# Reading a nanobody's interface with a HicB-like antitoxin

The target is a bacterial HicB-like antitoxin domain-containing protein, possibly just one domain of it: MGRRSLTVKKIRKTRRFTVVLERDEDGSYVASIPALAGCHTQGRSVDQAMRRIREAAELWLEVHRERRGGSLPTFDLVGVQQLDLPA

The starting binder is a nanobody (VHH) of 116 residues: EVQLVESGGGLVQAGGSLRLFCAASGFTLSDGPTAWLRQAPGKRREWVALIASDGGTNYADSVKDRFTISRDNAKNTVSLQMNSLKPEDTAIYFCARSMGRGRALWGQGTQVTVSS

The predicted pose of the binder on its target:
């Protein structure tokens, strides 16, 4: 069986990020990605907030591609809990 | 040929104001998000502000209520109004814009120096 040089398909890696959606007191939706420091946005609807956070996250990853000594940490979502605390 | 050019940097006293501009040529800024970032000497590059393709904005906590990002679609520019400047705001400021397919276009940066 002769060896042939095959064109290897480049598999695009997809990275999963948790988006946290919260509704503030004025009814706006705030979307944030905990793994991406400072990556948050808001919208008047869930759909708008999700579109905006997708754009922001894509740009965030582009502008932080330069190494800071390593890759982004990876976290698997286990759950979300709400705590009632005295404030 | 696509290009982003920052301008408006300079030396300003603490408490003062400065307006930065990011001008685009060869493409339409409003078709994607634009961000301002900054990098002080010896520090990591810091996210400052973003304007989404549809005009929504967000800000880093450290500049919230002092800085305003805006876009002028007729001039194809994004600007950053910086008020109540502090010495900690001293940095090279960059605008960056997503071009799709995992690529960002960067300007060369404009120096902002805030003296005490």
């Amino acid at each position: 069986m002769g060896r042939r040089s095959l064109t290897v398909k480049k598999i695009r890696k997809t990275r999963r990020f948790t988006v946290v959606l919260e509704r503030d007191e004025d009814g706006s939706y705030v979307a944030s990605i905990p793994a991406l420091a400072g990556c948050h946005t808001q919208g008047r609807s869930v759909d708008q907030a999700m579109r905006r956070i997708r754009e922001a996250a894509e740009l965030w990853l582009e502008v932080h591609r330069e190494r800071r000594g390593g890759s982004l940490p990876t976290f698997d979502l286990v759950g979300v809990q709400q705590l009632d605390l005295p404030a | 040929e696509v290009q982003l050019v920052e301008s408006g940097g300079g030396l300003v006293q603490a408490g003062g104001s400065l307006r930065l501009f990011c001008a685009a040529s060869g493409f339409t800024l409003s078709d994607g998000p634009t961000a301002w970032l900054r990098q002080a000497p010896g520090k990591r590059r810091e996210w400052v502000a973003l304007i989404a393709s549809d005009g929504g904005t967000n800000y880093a906590d450290s500049v919230k209520d002092r800085f305003t990002i805006s876009r002028d679609n007729a001039k194809n520019t994004v600007s950053l109004q910086m008020n109540s400047l502090k010495p900690e705001d001293t940095a090279i400021y960059f605008c960056a814009r997503s071009m799709g397919r995992g690529r960002a276009l960067w300007g060369q940066g404009t120096q902002v120096t805030v003296s005490s």

Residues are numbered sequentially along each chain, with no antibody numbering scheme. All structures and outcomes here are model predictions, and experiments might show something different.

The site centres on a helical stretch of the target, where nonpolar A56, L59, W60 and V63 lie among charged R52, E55, E62 and R65. Beside it runs a target strand carrying H40, T41 and Q42. The starting binder covers the nonpolar patch with P33 and A35 of CDR1, L50 of CDR2, and framework residues L37, W47 and W106. CDR2 also reaches the target's H40, R52 and E55, while CDR3 meets its E62 and R65.

Every mutation is in the binder. Each mutant is made from, and compared with, the best design so far, called the parent sequence.

## The strand edge and the helix face

In the computational model, does changing N to S at position 58, together with A to P at position 104, tighten or loosen the complex? It tightens it. In CDR2, S58 keeps the asparagine's hydrogen bond to the backbone of target H40 and its contact with that residue, and also touches T41. In CDR3, P104 rests against target V63 as well as E62, although binder A35 loses contact with target L59. A compact polar group may suit the strand and a rigid nonpolar ring the helix, but their shares cannot be separated. Both mutations enter the parent sequence.

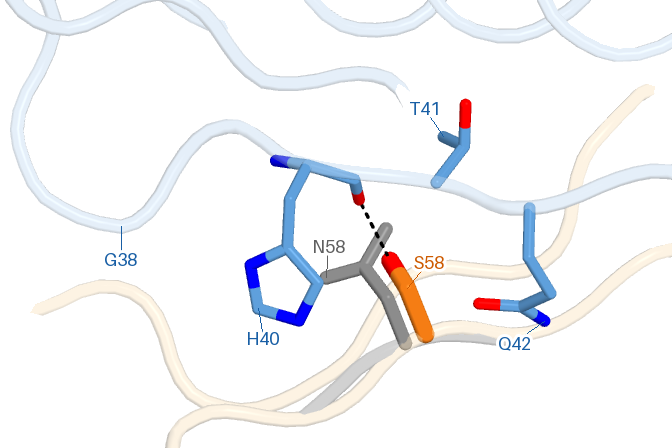
N to S at position 58 is shown near target G38, H40, T41 and Q42, with the old side chain gray, the new one orange and target residues blue. The close-ups each come from a single predicted structure, whose polar contacts are dashed; the discussion ignores those that don't recur across predictions.

Is the mutant with S to Q at position 58 a weaker or stronger partner for the target? Apparently neither, in the prediction. The longer glutamine still lies against target H40 but bonds to the backbone of G38 instead, and binder Y59 loses its backbone bond to H40. Binder P104 and W106 gain contact with target E66, so losses and gains may balance. The parent sequence keeps serine.

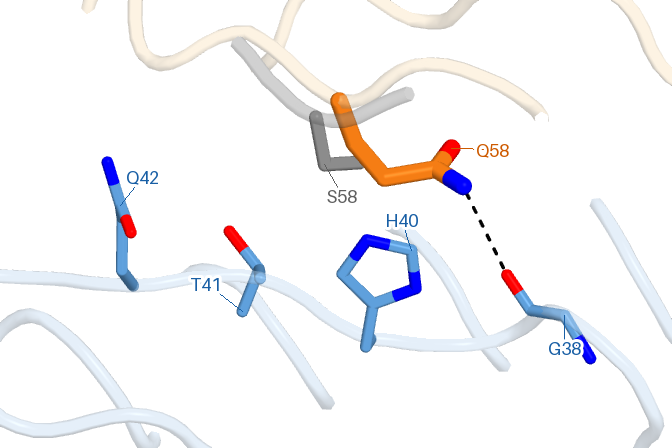
S to Q at position 58 is shown with target G38, H40, T41 and Q42.

Were the binder to carry A to W at position 96, how would it fare against the parent sequence? Likely far worse. A96, at the base of CDR3, only grazes target L59 and V63, and with tryptophan there the model cannot place the binder reliably. A light contact need not mean spare room: the large ring probably does not fit. Alanine stays.

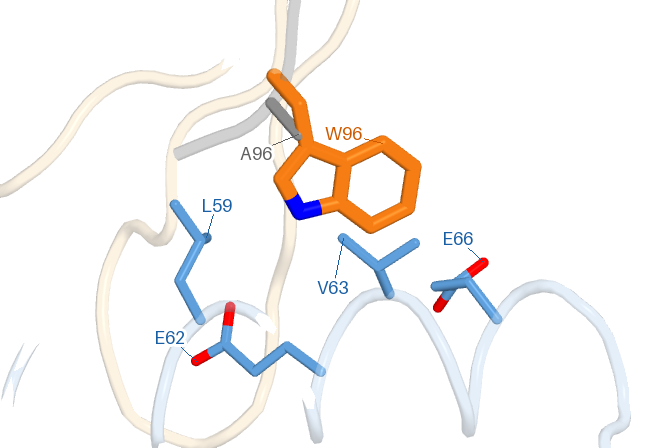
A to W at position 96 is shown with target L59, E62, V63 and E66.

Does T to D at position 34 tighten or loosen the modelled complex? It loosens it. Old and new side chains at this CDR1 position both just brush target L59, so the local contacts do not explain the loss. Binder R44 does come near the like-charged target R67, and aspartate may sit poorly in the nanobody's own fold. The mutation is dropped.

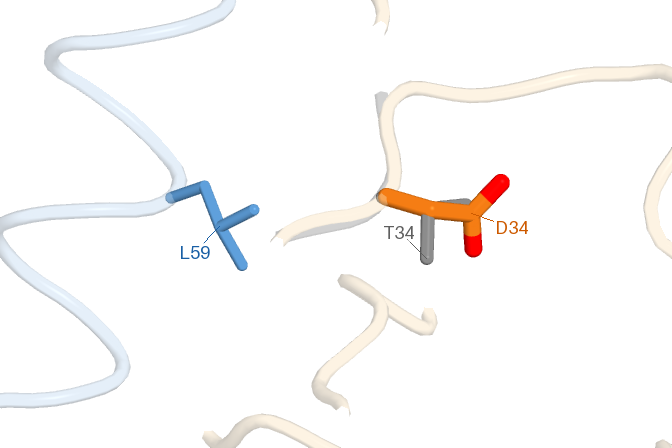
T to D at position 34 is shown beside target L59.

## The loops and the charged rim

Is the mutant with G to H at position 102 and P to K at position 104 a weaker or stronger partner? Weaker, the model suggests. G102 hardly reaches the target, whereas histidine leans on target R65 and hydrogen-bonds to it. K104 keeps the proline's contacts with target E62 and V63 and adds a salt bridge to E66. However, binder S98 loses its hydrogen bond to target E62. New polar contacts may not repay a disturbed CDR3, and neither mutation is kept.

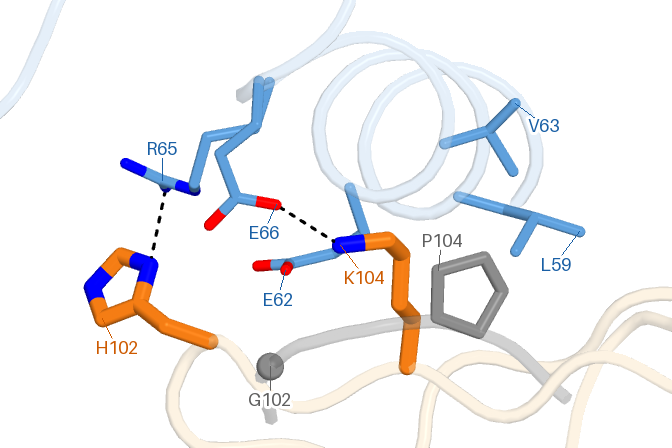
G to H at position 102 and P to K at position 104 are shown with target L59, E62, V63, R65 and E66.

How would a binder with D to Y at position 54 and G to R at position 102 compare with the parent sequence? It is predicted to fare far worse, and no dependable binding position emerges. Tyrosine cannot make the salt bridge that D54 forms with target R52, and arginine brings a positive charge to a spot near target R65. Either could be responsible, and both are discarded.

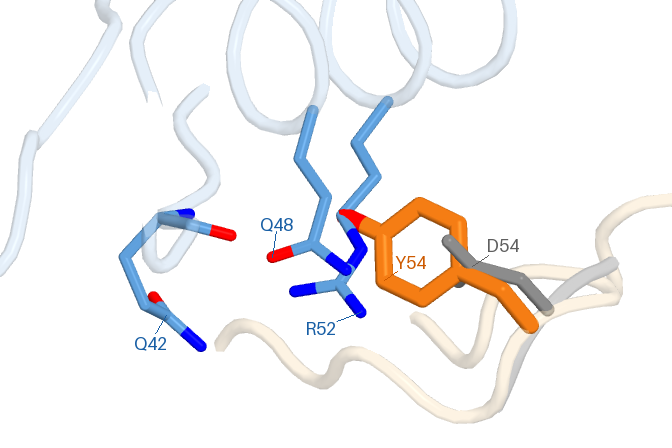
D to Y at position 54 is shown near target Q42, Q48 and R52, with the mutant laid onto the earlier design's pose.

Do R to G at position 101 and P to A at position 104 tighten or loosen the computed complex? Neither; it holds about as well as before. R101 only skims target E62, and glycine makes no lasting contact. A104 keeps target E62 but lets go of V63. These contacts may matter little, or the two mutations may offset each other. The parent sequence stands.

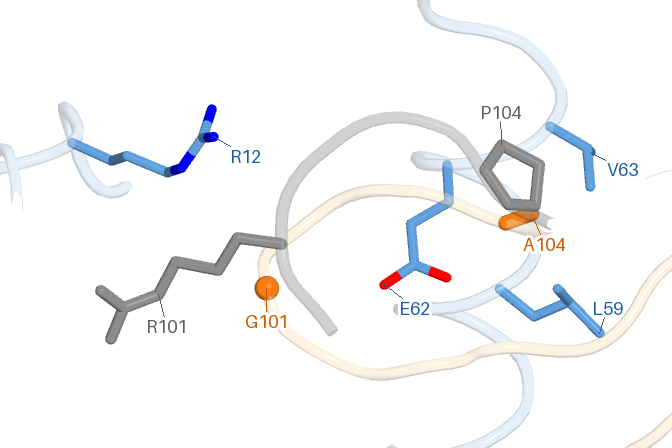
R to G at position 101 and P to A at position 104 are shown with target R12, L59, E62 and V63.

## CDR2 along the helix

Is the mutant with A to V at position 52 a weaker or stronger partner? Stronger, it appears from the model. Alanine scarcely reaches target R52 and E55, while valine sits against both. Charged side chains have nonpolar stems, and the two extra methyl groups probably fill a small gap beside them. Elsewhere, binder R44 replaces R45 as the arginine near target R67. V52 joins the parent sequence.

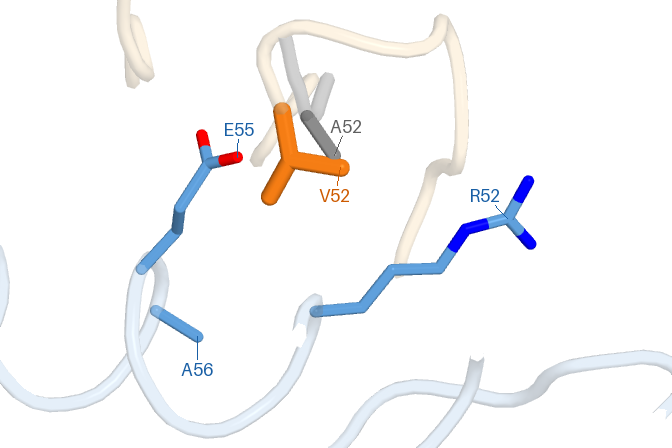
A to V at position 52 is shown with target R52, E55 and A56.

Were the binder to carry G to Y at position 32 and S to A at position 53, how would it fare? Likely far worse than the parent sequence. G32 in CDR1 grazes target E55, but tyrosine finds no stable contact. A53 keeps the backbone hydrogen bond to E55 and forfeits the one from serine's hydroxyl. Binder S98 also comes away from target L59. A new salt bridge from binder R45 to target E66 and a backbone bond from binder M99 to target E62 do not rescue the mutant. Replacing glycine may strain CDR1, though the pair leaves the cause open. Neither is retained.

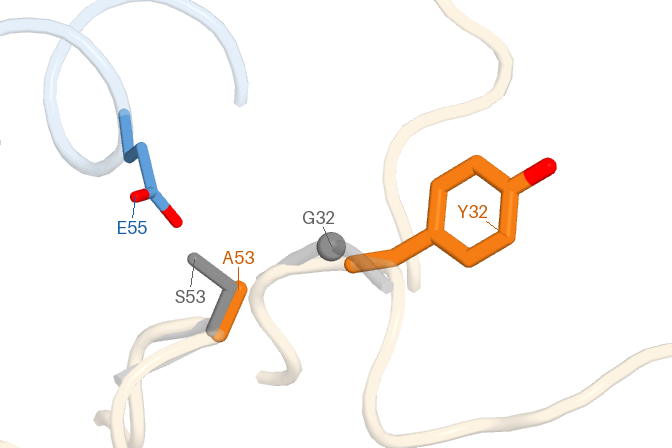
G to Y at position 32 and S to A at position 53 are shown with target E55.

In the model, do V to W at position 52 and D to E at position 54 tighten or loosen the complex? They loosen it greatly, leaving no trustworthy arrangement of the two proteins. In the parent sequence, both residues lie against target R52, with D54 forming the salt bridge. Glutamate preserves the charge but extends its reach, and tryptophan is much bulkier than valine. Crowding is a plausible cause, and both mutations are set aside.

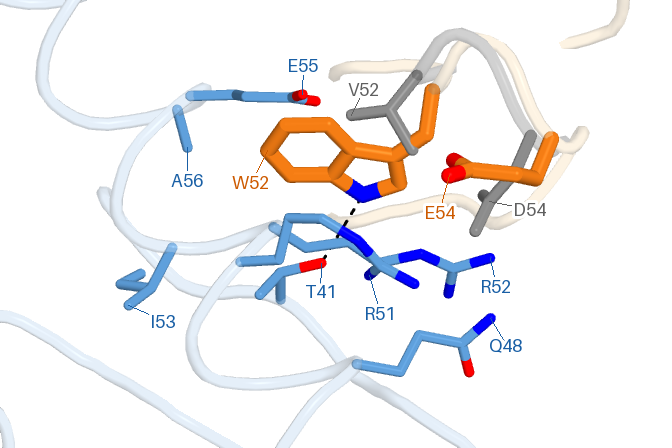
V to W at position 52 and D to E at position 54 are shown with target residues including T41, R52, E55 and A56.

Is the mutant with L to V at position 50 and Y to W at position 59 a weaker or stronger partner? By the prediction, neither. The shorter V50 mostly withdraws from target A56, while binder A35 gains contact with target L59 and binder W47 with target V63 and H64, perhaps in compensation. W59 keeps the hydrogen bond to target H40, which comes from the backbone and needs no particular side chain. The parent sequence is unchanged.

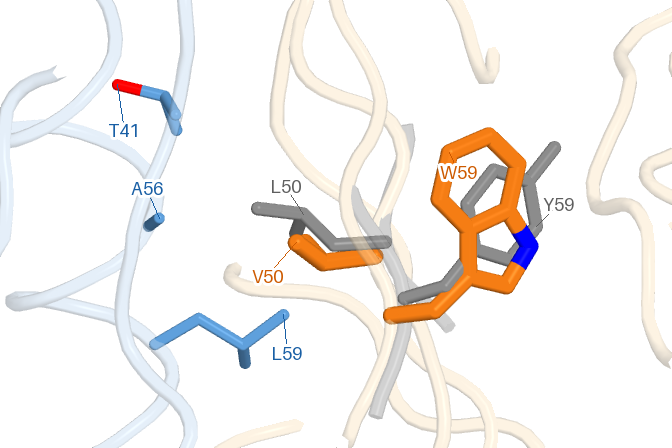
L to V at position 50 and Y to W at position 59 are shown with target T41, A56 and L59.

## CDR3 and the far end of the helix

How would S to A at position 53, now with G to S at position 102, fare against the parent sequence? Likely on par. A53 again loses the side-chain bond to target E55, and S102 keeps the backbone bond that glycine makes to target R65 in this parent sequence. Binder R103, P104 and W106 settle against target E66, while binder L37 leaves target V63. The hydroxyl at position 53 thus seems dispensable here, which casts suspicion on Y32 in the earlier pair without proving it. Neither mutation is adopted.

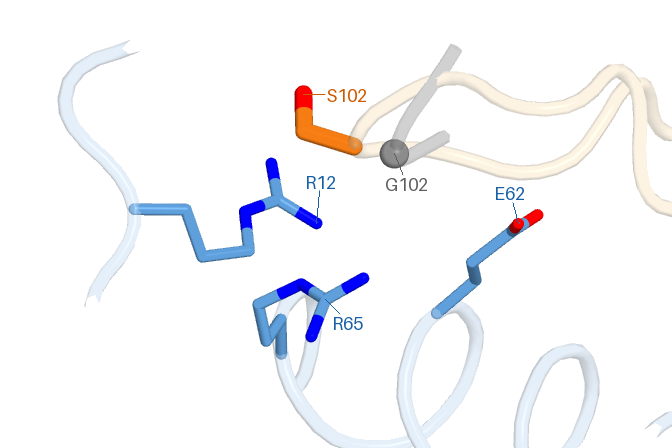
G to S at position 102 is shown with target R12, E62 and R65.

Does P to F at position 104 tighten or loosen the predicted complex? It loosens it. Phenylalanine keeps contact with target E62 but trades V63 for E66. The binder shifts on the target, and its W106 loses a hydrogen bond to E66. The aromatic ring seems too large to nestle where proline does, so proline remains.

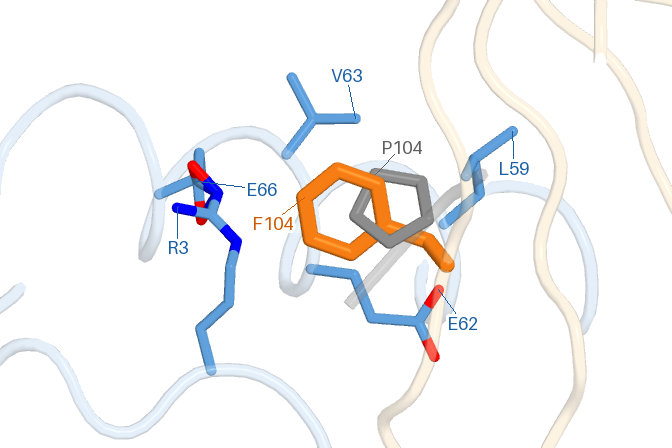
P to F at position 104 is shown with target residues including L59, E62, V63 and E66.

Is the mutant with S to R at position 58 and S to A at position 98 a weaker or stronger partner? Far weaker, according to the model. Like glutamine, R58 bonds to the backbone of target G38, and binder Y59 loses its bond to target H40. In CDR3, A98 touches target E58 and L59 but cannot make serine's hydrogen bond to E62, although the backbones of binder M99 and G100 now bond there. Since glutamine's similar rearrangement is tolerated, the arginine's charge and size or the missing hydroxyl are likelier causes. Both serines stay.

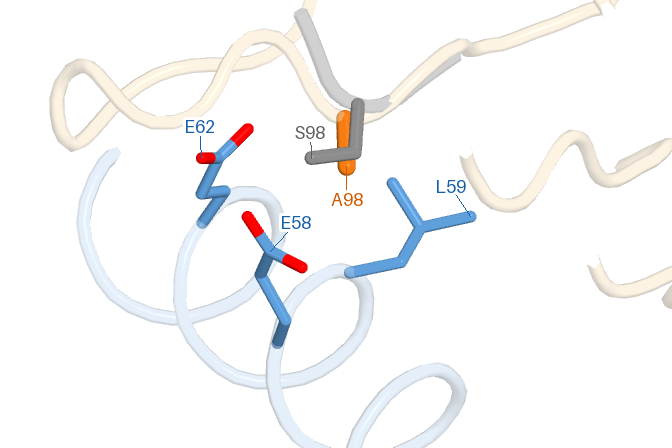
S to A at position 98 is shown with target E58, L59 and E62.

## Side chains and charges in CDR2 and CDR3

Were the binder to carry Y to R at position 59, how would it fare? It is expected to match the parent sequence. The backbone bond to target H40 survives, and the only other change is that binder R44 moves away from target R67. The side chain at position 59 appears to contribute little to the interface. Tyrosine is kept.

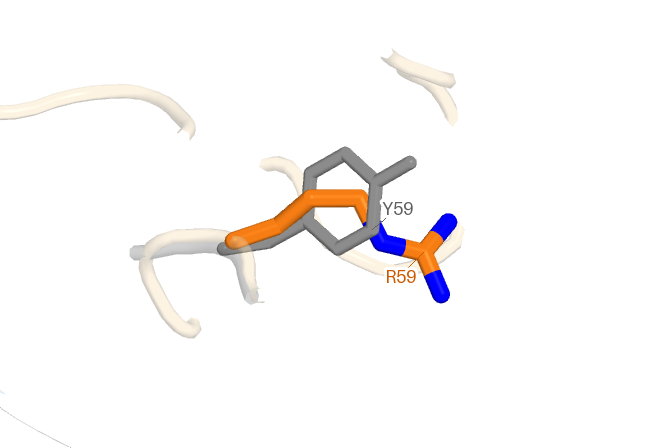
Y to R at position 59 is shown, with no target residue close enough to be drawn.

Do V to D at position 52 and Y to I at position 59 tighten or loosen the modelled complex? They loosen it. D52 retains valine's contacts and forms a salt bridge with target R52, but it also sits close to the negative target E55. I59 keeps the backbone bond to target H40, while binder S58 stops resting against that histidine. Binder L50 and P104 gain contacts with target L59 and E66, respectively. Given the tolerance seen at position 59, repulsion at position 52 is the likelier cause, though it is not tested alone. Neither mutation is carried forward.

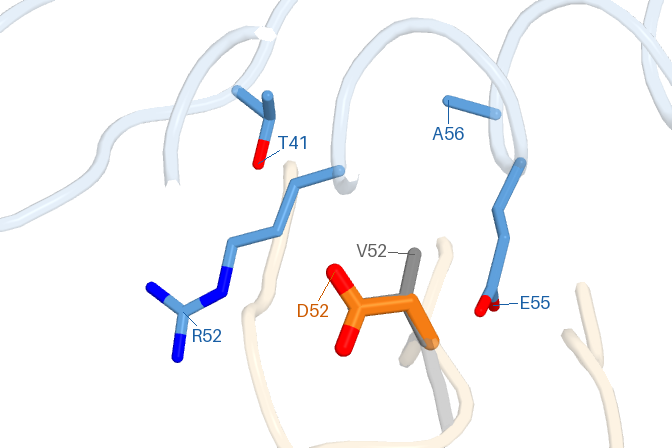
V to D at position 52 is shown with target T41, R52, E55 and A56.

Is the mutant with V to F at position 52 and P to A at position 104 a weaker or stronger partner? Much weaker, the prediction indicates. F52 reaches target T41 and A56 in addition to R52 and E55, but its neighbours lose their hold. Binder D54 no longer rests on target R52, nor binder S58 on target H40, and binder T57 loses its backbone bond to target Q42. A104 makes only glancing contact with the helix. Because alanine there is tolerated in an earlier pair, the phenyl ring may be prying CDR2 away. The parent sequence stands.

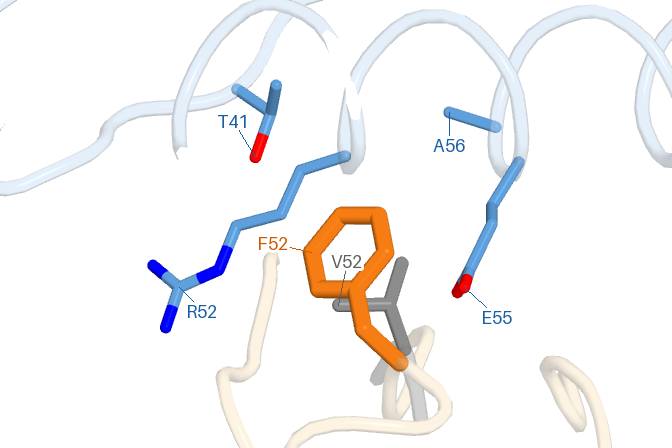
V to F at position 52 is shown with target T41, R52, E55 and A56.

How would a binder with R to G at position 101 and G to D at position 102 fare against the parent sequence? Likely better. G101 only brushes the target, while D102 keeps the backbone bond to target R65 and adds a salt bridge to R12, in a target loop. Binder R103 and P104 gain contact with target E66, and binder W47 takes over from L37 against target V63. Aspartate plausibly suits this positive corner, and removing the neighbouring arginine may ease repulsion or free the loop, so the credit belongs to the pair. Both mutations are kept.

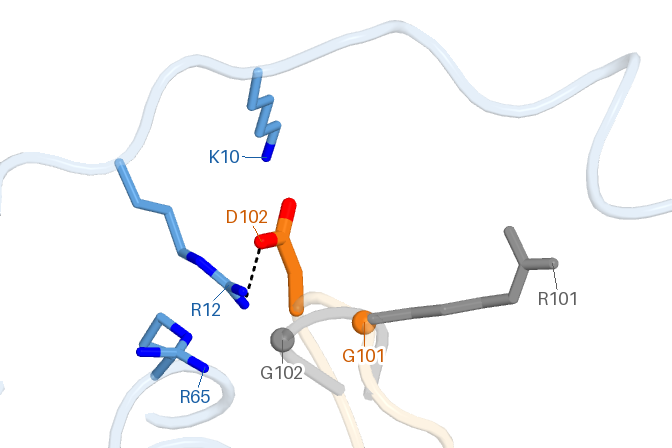
R to G at position 101 and G to D at position 102 are shown with target K10, R12 and R65, with the old binder laid onto the new pose.

## What the target wants from a binder

The best design overall carries V52, S58, G101, D102 and P104. It is predicted to bind far better than the starting nanobody, with a confidently modelled interface: EVQLVESGGGLVQAGGSLRLFCAASGFTLSDGPTAWLRQAPGKRREWVALIVSDGGTSYADSVKDRFTISRDNAKNTVSLQMNSLKPEDTAIYFCARSMGGDRPLWGQGTQVTVSS

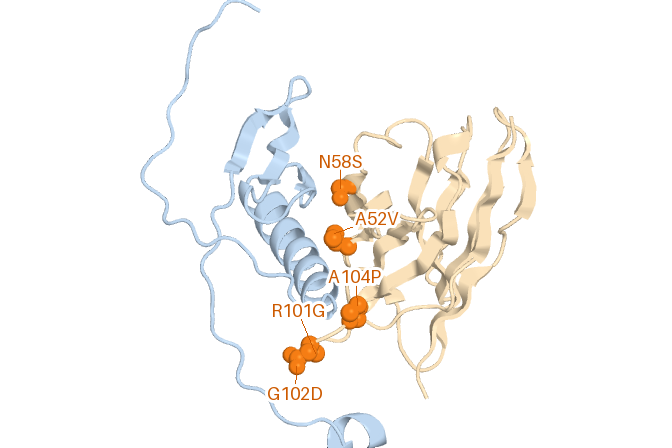
The whole final complex is shown with the target pale blue, the binder pale orange and the side chains that differ from the start as orange spheres.

The predictions favor a close nonpolar cover over target A56, L59, W60 and V63, supplied by binder P33, W47, L50, P104 and W106. Of these, only positions 50 and 104 are varied, and both tolerate a smaller residue in paired mutants. At position 52 they favor valine, which is large enough to reach target R52 and E55 without adding a charge.

Around that core, the predictions favor short polar side chains. Binder D54 pairs with target R52, and D102, next to G101, pairs with target R12. Binder S58 bonds to target H40 and S98 to target E62. Positions 53, 57 and 59 hold target E55, Q42 and H40 through backbone hydrogen bonds, and the side chain at position 59 appears especially free to vary.

The clearest things to avoid are tryptophan at position 96, phenylalanine at 104 and aspartate at 34, each predicted to weaken binding on its own. Paired mutants also warn against aromatic rings at positions 32, 52 and 54, a negative charge at 52, and arginine at 58 or 102. In these models, an added contact tends to pay off only when it leaves the neighbouring loop's grip intact.